Designing a minibinder for a bacterial DUF2914 domain

A protein surface built mostly of β-strands poses a double chemical problem. Its exposed backbone groups need hydrogen-bond partners once water is displaced, while its mixture of oily and charged side chains needs neighbours of suitable shape and polarity. Here that surface belongs to a bacterial DUF2914 domain-containing protein, and the partner is a 94-residue minibinder.

Target sequence: MCEGIKDHRPRDEAIVFSIRLGSIYCFTDFEPVPDKTNIYHRWFIRDKLRTERKLPVKPARWSTFSKIRLLKGDKGPWRVEITDQQGIIFQTLRFSVTD

Starting binder: QSDPRRLRAQVEAAGRGALALPARSSDGKEFTLFFWKDSDGRLVALGAEPDDEPNGLNARYDAPKRRVTITDGGDEVYTVELTDDQLEAIRAFQ

Modelled complex:
Amino acid sequence: MCEGIKDHRPRDEAIVFSIRLGSIYCFTDFEPVPDKTNIYHRWFIRDKLRTERKLPVKPARWSTFSKIRLLKGDKGPWRVEITDQQGIIFQTLRFSVTD
Amino acid sequence: QSDPRRLRAQVEAAGRGALALPARSSDGKEFTLFFWKDSDGRLVALGAEPDDEPNGLNARYDAPKRRVTITDGGDEVYTVELTDDQLEAIRAFQ
Repeated sequence: MCEGIKDHRPRDEAIVFSIRLGSIYCFTDFEPVPDKTNIYHRWFIRDKLRTERKLPVKPARWSTFSKIRLLKGDKGPWRVEITDQQGIIFQTLRFSVTD
Repeated sequence: QSDPRRLRAQVEAAGRGALALPARSSDGKEFTLFFWKDSDGRLVALGAEPDDEPNGLNARYDAPKRRVTITDGGDEVYTVELTDDQLEAIRAFQ
């Protein structure tokens, strides 16, 4: 998944991971963070919520991540929704898991 | 209002767009150190315990001191003294 102004890759380029990789990471960097708060990484497989990670962020800038371990049967379309405390989505990252 | 103006986000596996290094703190606790580059190209360090679903812990990389400090909720909890091989890997990633 590409943010068009910061990636050299074409926009909407599909991201595909092999299930053999075992784990996928979502890295997020927030700047500015005006006040201490929480953000969420909501991981979905085939449109069903697999897990939600509550991640604190602090001023003035904060980077954090969450990880999903790929289980048997986890092939298919995935997304991570990155949200604020009210559930408003900042960005959605999409990828697929295959063999 | 919680709209961060510059959100940079990516999904990645270790060994592609992020560097992952196994490491051990001075008191013997095992971690994976992650390095990635933020939107300004700055090196960002994060730590993860050897757990099935760890939350990321912020880390601070101090190249002159050959050290990574791992924090939990802002408190410094672990220190990793970097080996020559680890330093070489970090420098090559930059």

All structures and binding effects here are computed estimates that only experiments could confirm. Each step makes one or two swaps in the binder and is compared with the best design so far, which changes only when swaps are said to be kept.

Binder Leu7 lies against target Thr28, Phe30, Ile82 and Phe90, while binder Val44 grazes target Ser63. What does Leu7→Ala + Val44→Ala do?

Result: The pair is predicted to be tolerated. Ala7 reaches only target Phe30, Ala44 has no lasting contact, and binder Arg6 loses its backbone hydrogen bond to target Glu31. These interactions seem dispensable here.

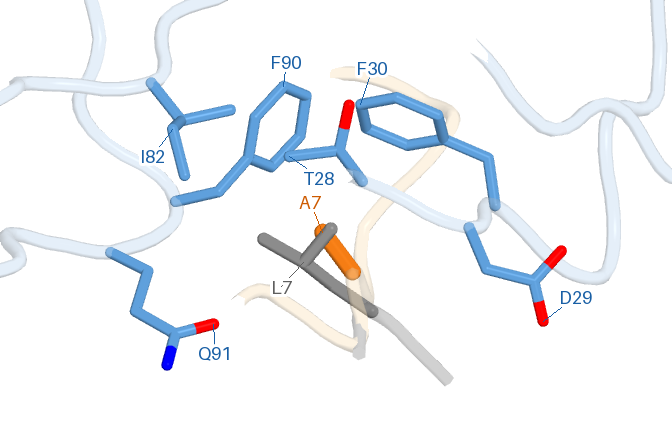
Leu7→Ala near target Phe30, Ile82 and Phe90, with the old side chain gray, the new orange and target residues blue. These views use one predicted model apiece and draw its polar contacts as dashes; some don't hold up in repeat predictions, and the text doesn't count them.

Binder Asn55, in a loop, brushes target Leu55 and Phe65. How does Asn55→Val fare?

Result: The ranking hardly moves. Val55 makes no consistent contact, and a new salt bridge from binder Glu49 to target Lys67 may offset packing lost by binder Leu46.

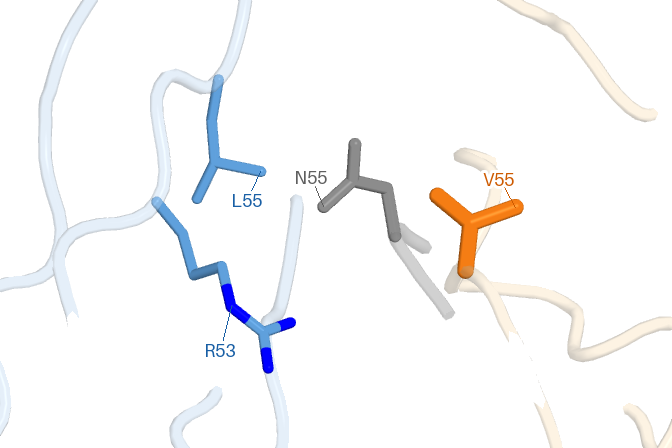
Asn55→Val beside target Arg53 and Leu55.

Binder Ala9 meets target Leu93, and binder Trp36 covers target Phe27, Thr28 and Asp29. What follows from Ala9→Met + Trp36→His?

Result: Predicted affinity stays about level. The binder shifts, Met9 adds target Cys26, and His36 retains target Phe27 while hydrogen-bonding to Asp29, perhaps compensating for its smaller ring.

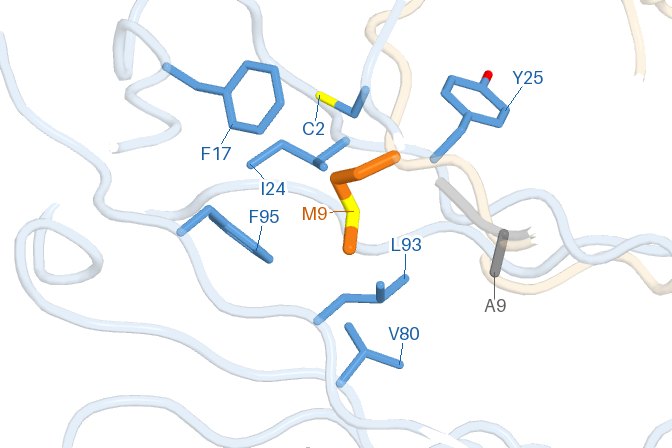
Ala9→Met near target Phe17, Leu93 and Phe95, with the old binder overlaid on the new pose.

Glu12, in the binder's first strand, pairs its backbone with target Tyr25 and rests against Phe27. What happens with Glu12→Ala?

Result: Predicted affinity rises sharply, and the swap is kept. Ala12 preserves both contacts, while binder Arg8 gains salt bridges to target Asp29 and Glu31. A methyl group probably suits this aromatic patch better than a carboxylate, which is costly to pull out of water.

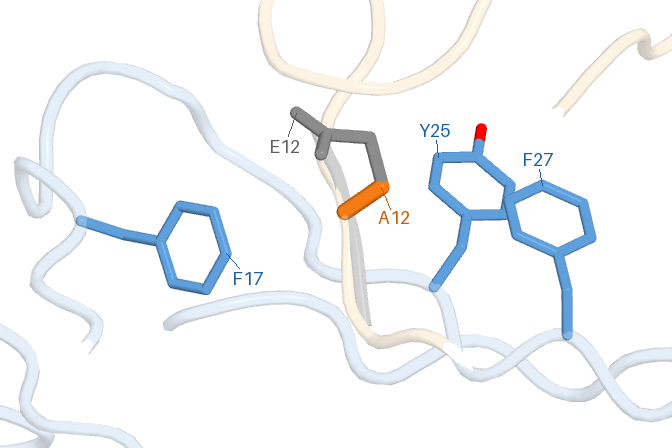
Glu12→Ala beside target Tyr25 and Phe27.

On adjacent binder strands, Phe34 touches target Tyr25, Phe27 and Phe65, and Leu46 touches target Phe27, Ser63, Thr64 and Phe65. How does Phe34→Gly + Leu46→Gln compare?

Result: It ranks far worse. Gly34 loses all the ring's contacts, and Gln46 no longer reaches target Phe27. Uncovering the target's aromatics is a likely cause, though neither swap is isolated.

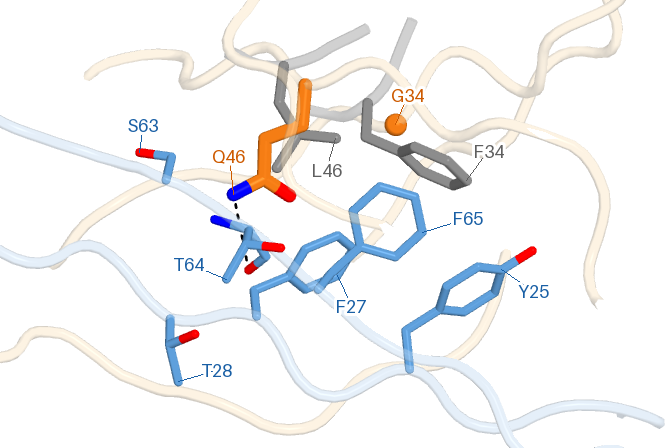
Phe34→Gly + Leu46→Gln facing target Tyr25, Phe27 and Phe65.

Binder Leu7 occupies the patch around target Phe30, and binder Ala12 adjoins target Tyr25 and Phe27. What about Leu7→Glu + Ala12→Leu?

Result: The modelled interface deteriorates greatly. Leu12 keeps alanine's contacts, but Glu7 leaves the patch and only skims target Gln91. Charge beside an oily surface may be responsible, although bulk at position 12 could contribute.

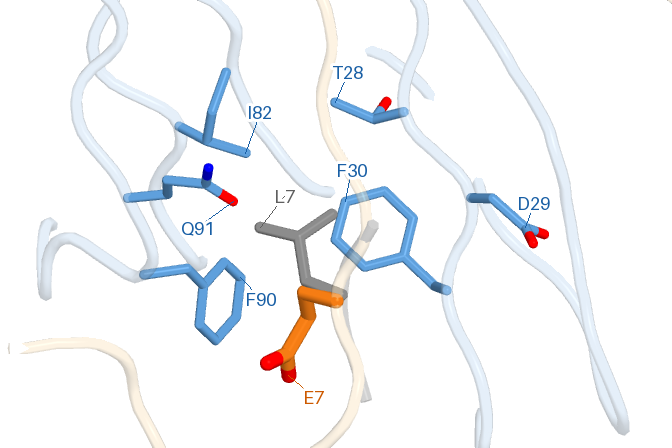
Leu7→Glu near target Phe30, Phe90 and Gln91.

With binder Leu7 in that same patch and binder Ala13 against target Phe17 and Leu21, where does Leu7→Trp + Ala13→Phe rank?

Result: Far worse than the best design so far. Trp7 holds target Phe30 and Phe90 but loses Thr28 and Ile82, while Phe13 finds no new partners. One or both rings may be too bulky to settle well.

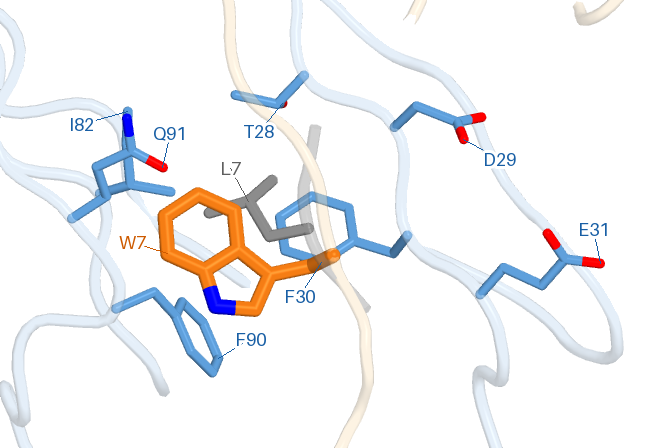
Leu7→Trp near target Phe30, Ile82 and Phe90.

Two binder loop residues, Pro4 and Ala14, lightly touch target Pro32 and Tyr25 respectively. What does Pro4→Gly + Ala14→Pro bring?

Result: The pair is predicted to be advantageous, and both swaps are kept. Gly4 has no stable contact, while Pro14 settles against target Tyr25. Proline often sits well on aromatic rings, which may explain the gain, but the glycine could share the credit.

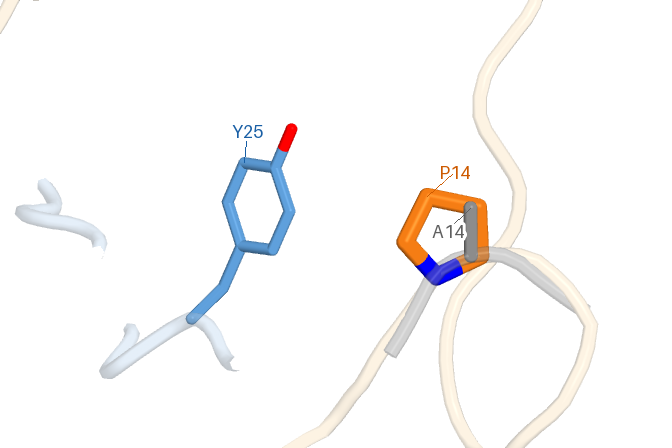
Ala14→Pro beside target Tyr25.

Binder Val11, on the first strand, nestles among target Ile15, Phe17, Cys26, Leu93 and Phe95. What is the effect of Val11→Phe?

Result: Predicted affinity falls steeply. Phe11 adds target Val80 and Arg94, yet binder Pro14 loses target Tyr25 and binder Arg16 loses target Leu21. The ring probably overfills the pocket and disturbs the following loop, so touching more residues need not mean fitting better.

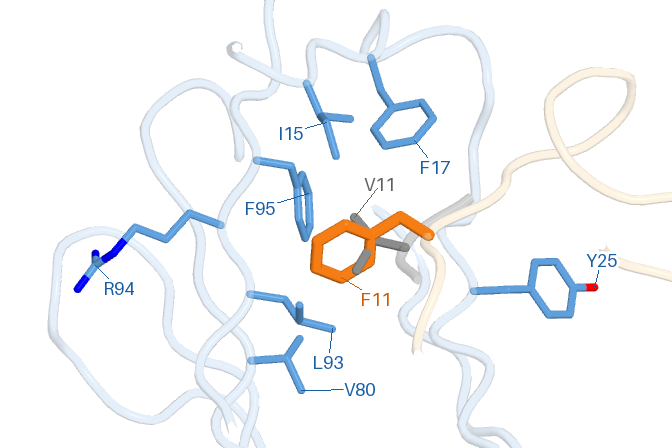
Val11→Phe among target Ile15, Phe17, Leu93 and Phe95.

Binder Phe34 spans target Tyr25, Phe27 and Phe65, while binder Trp36 covers target Phe27 through Asp29. How does Phe34→His + Trp36→Phe turn out?

Result: The design ranks worse. His34 loses target Phe27, as do binder Ala12 and Ala18, while Phe36 now meets all three target rings. Poorer coverage of Phe27 is a plausible cause, arising from either swap or both.

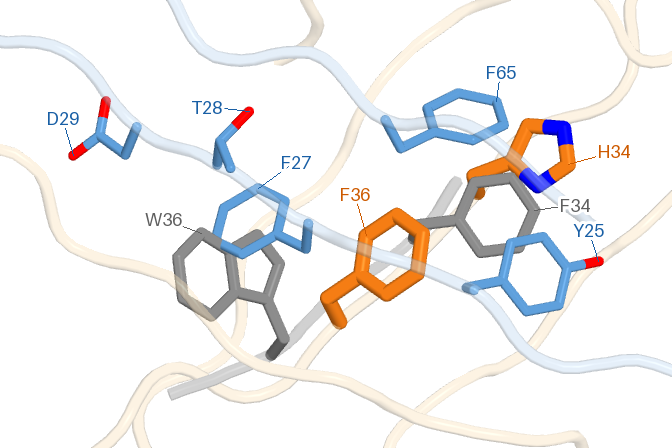
Phe34→His + Trp36→Phe over target Tyr25, Phe27, Asp29 and Phe65.

Binder Leu46 still contacts target Phe27 and Ser63 through Phe65. What does Leu46→Ser do alone?

Result: The modelled interface improves, and serine is kept. Ser46 touches only target Phe65, but hydrogen bonds appear from the backbones of binder Ala45 and Asp52 to target Ser63 and Lys67, and from binder Asn55 to target Arg53. Although links to target Lys58 and Arg61 are lost, the smaller side chain may let this flank seat more comfortably.

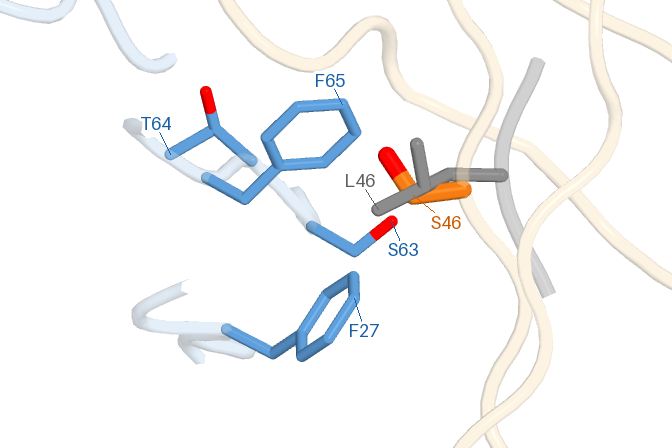
Leu46→Ser near target Phe27, Ser63 and Phe65.

Gln1, at the binder's tip, has no regular target partner. Does Gln1→Met matter?

Result: It ranks about the same, presumably because Met1 finds no partner either.

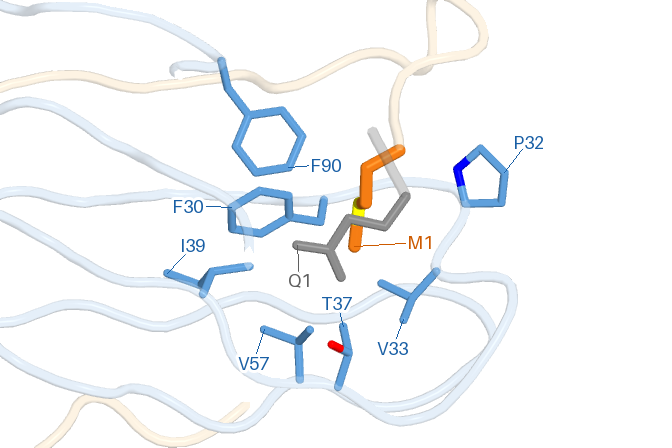
Gln1→Met with target Phe30, Pro32 and Val33.

Binder Leu57 grazes target Ser63, and binder Asp72 grazes target Lys58 and Trp62. What comes of Leu57→Phe + Asp72→Thr?

Result: Predicted affinity is essentially unchanged. Both strand positions keep the same glancing contacts, suggesting that they contribute little here.

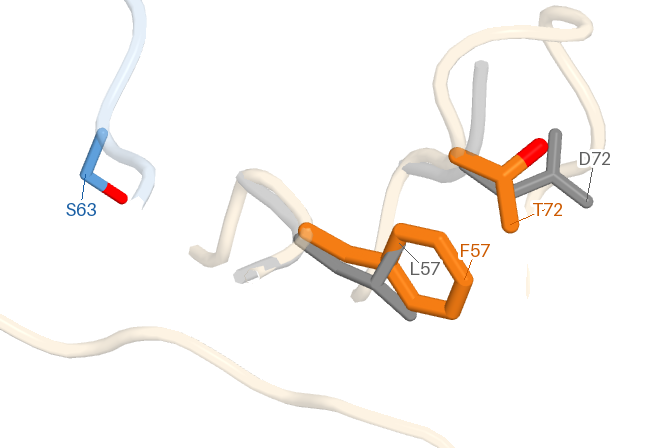
Leu57→Phe + Asp72→Thr with target Ser63.

Binder Arg60 holds its positive charge near target Arg61. How does Arg60→Lys fare?

Result: The swap is predicted to be tolerated, without a gain. Lys60 has no persistent target contact, so any repulsion it relieves is probably minor.

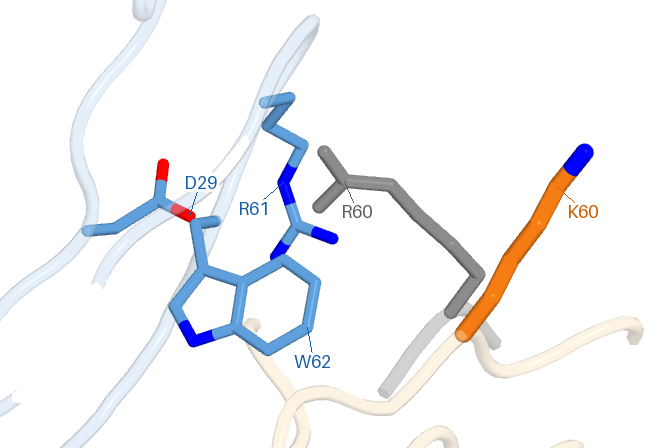
Arg60→Lys near target Arg61 and Trp62.

Binder Leu7 remains against target Thr28, Phe30, Ile82 and Phe90. What happens with Leu7→Pro?

Result: This is predicted to be severely damaging. Pro7 retains target Phe30 and Phe90, and binder Arg6 loses its backbone bond to target Glu31. Since the tolerated alanine variant also loses that bond, the likelier problem is proline's constrained backbone, which suits a paired strand poorly.

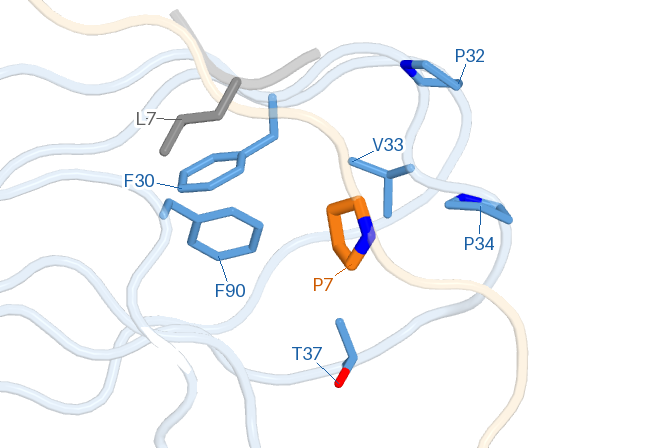
Leu7→Pro near target Phe30 and Phe90, with the old binder overlaid on the new pose.

Binder Ser46 touches target Phe65, and the backbone of binder Gly73 hydrogen-bonds to target Lys58. What does Ser46→Thr + Gly73→Asn yield?

Result: Predicted affinity falls. Thr46 trades target Phe65 for Ser63 and Thr64, hydrogen-bonding to Ser63, while Asn73 loses the Lys58 bond. Binder Asn55 and Gly56 also lose hydrogen bonds to the target, which may outweigh polar links regained nearby. Either swap could be responsible.

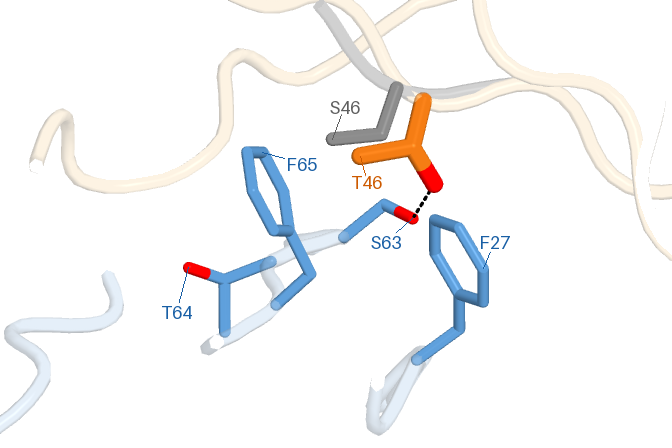
Ser46→Thr beside target Ser63, Thr64 and Phe65.

Binder Gln1 still lacks a lasting target contact. What about Gln1→Ser?

Result: The ranking holds steady, consistent with Ser1 also staying unengaged.

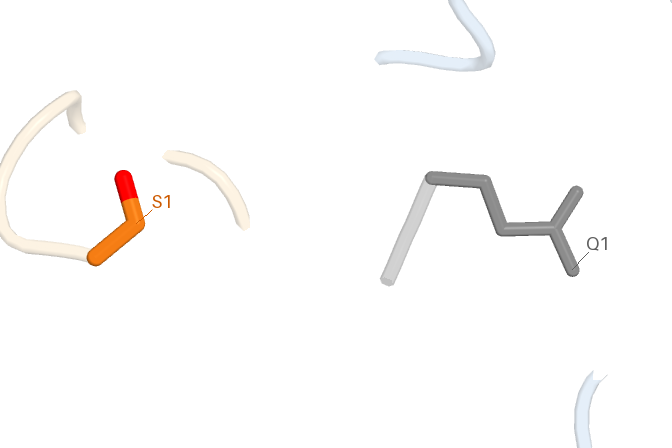
Gln1→Ser, with the old binder overlaid on the new pose and no target residue close enough to draw.

The best design overall carries Pro4→Gly + Glu12→Ala + Ala14→Pro + Leu46→Ser. It ranks far better than the start, and its interface is predicted with confidence.

Final binder: QSDGRRLRAQVAAPGRGALALPARSSDGKEFTLFFWKDSDGRLVASGAEPDDEPNGLNARYDAPKRRVTITDGGDEVYTVELTDDQLEAIRAFQ

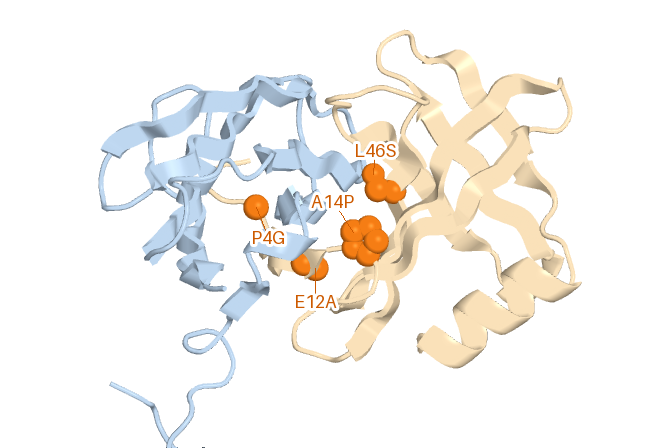
The final complex, with the target pale blue, the binder pale orange and side chains changed from the start as orange spheres.

The predictions favor a binder strand whose positions 6, 8, 10 and 12 pair with the backbone of target Glu31, Asp29, Phe27 and Tyr25. Along it, they favor compact valine at 11 and small, uncharged alanine at 12, with Arg8 meeting the target's acids. Position 7 accepts leucine or alanine, and proline appears to suit loop position 14.

Over the target's Tyr25, Phe27 and Phe65 rings, the favored arrangement is binder Phe34 with a ring such as tryptophan at 36. Small serine is preferred to leucine at 46, alongside hydrogen bonds from the neighbouring binder strands and loop. The clearest things to avoid are proline at 7, phenylalanine at 11 and glutamate at 12. Paired swaps also caution, less certainly, against an acid or a large ring at 7 and against giving up Phe34.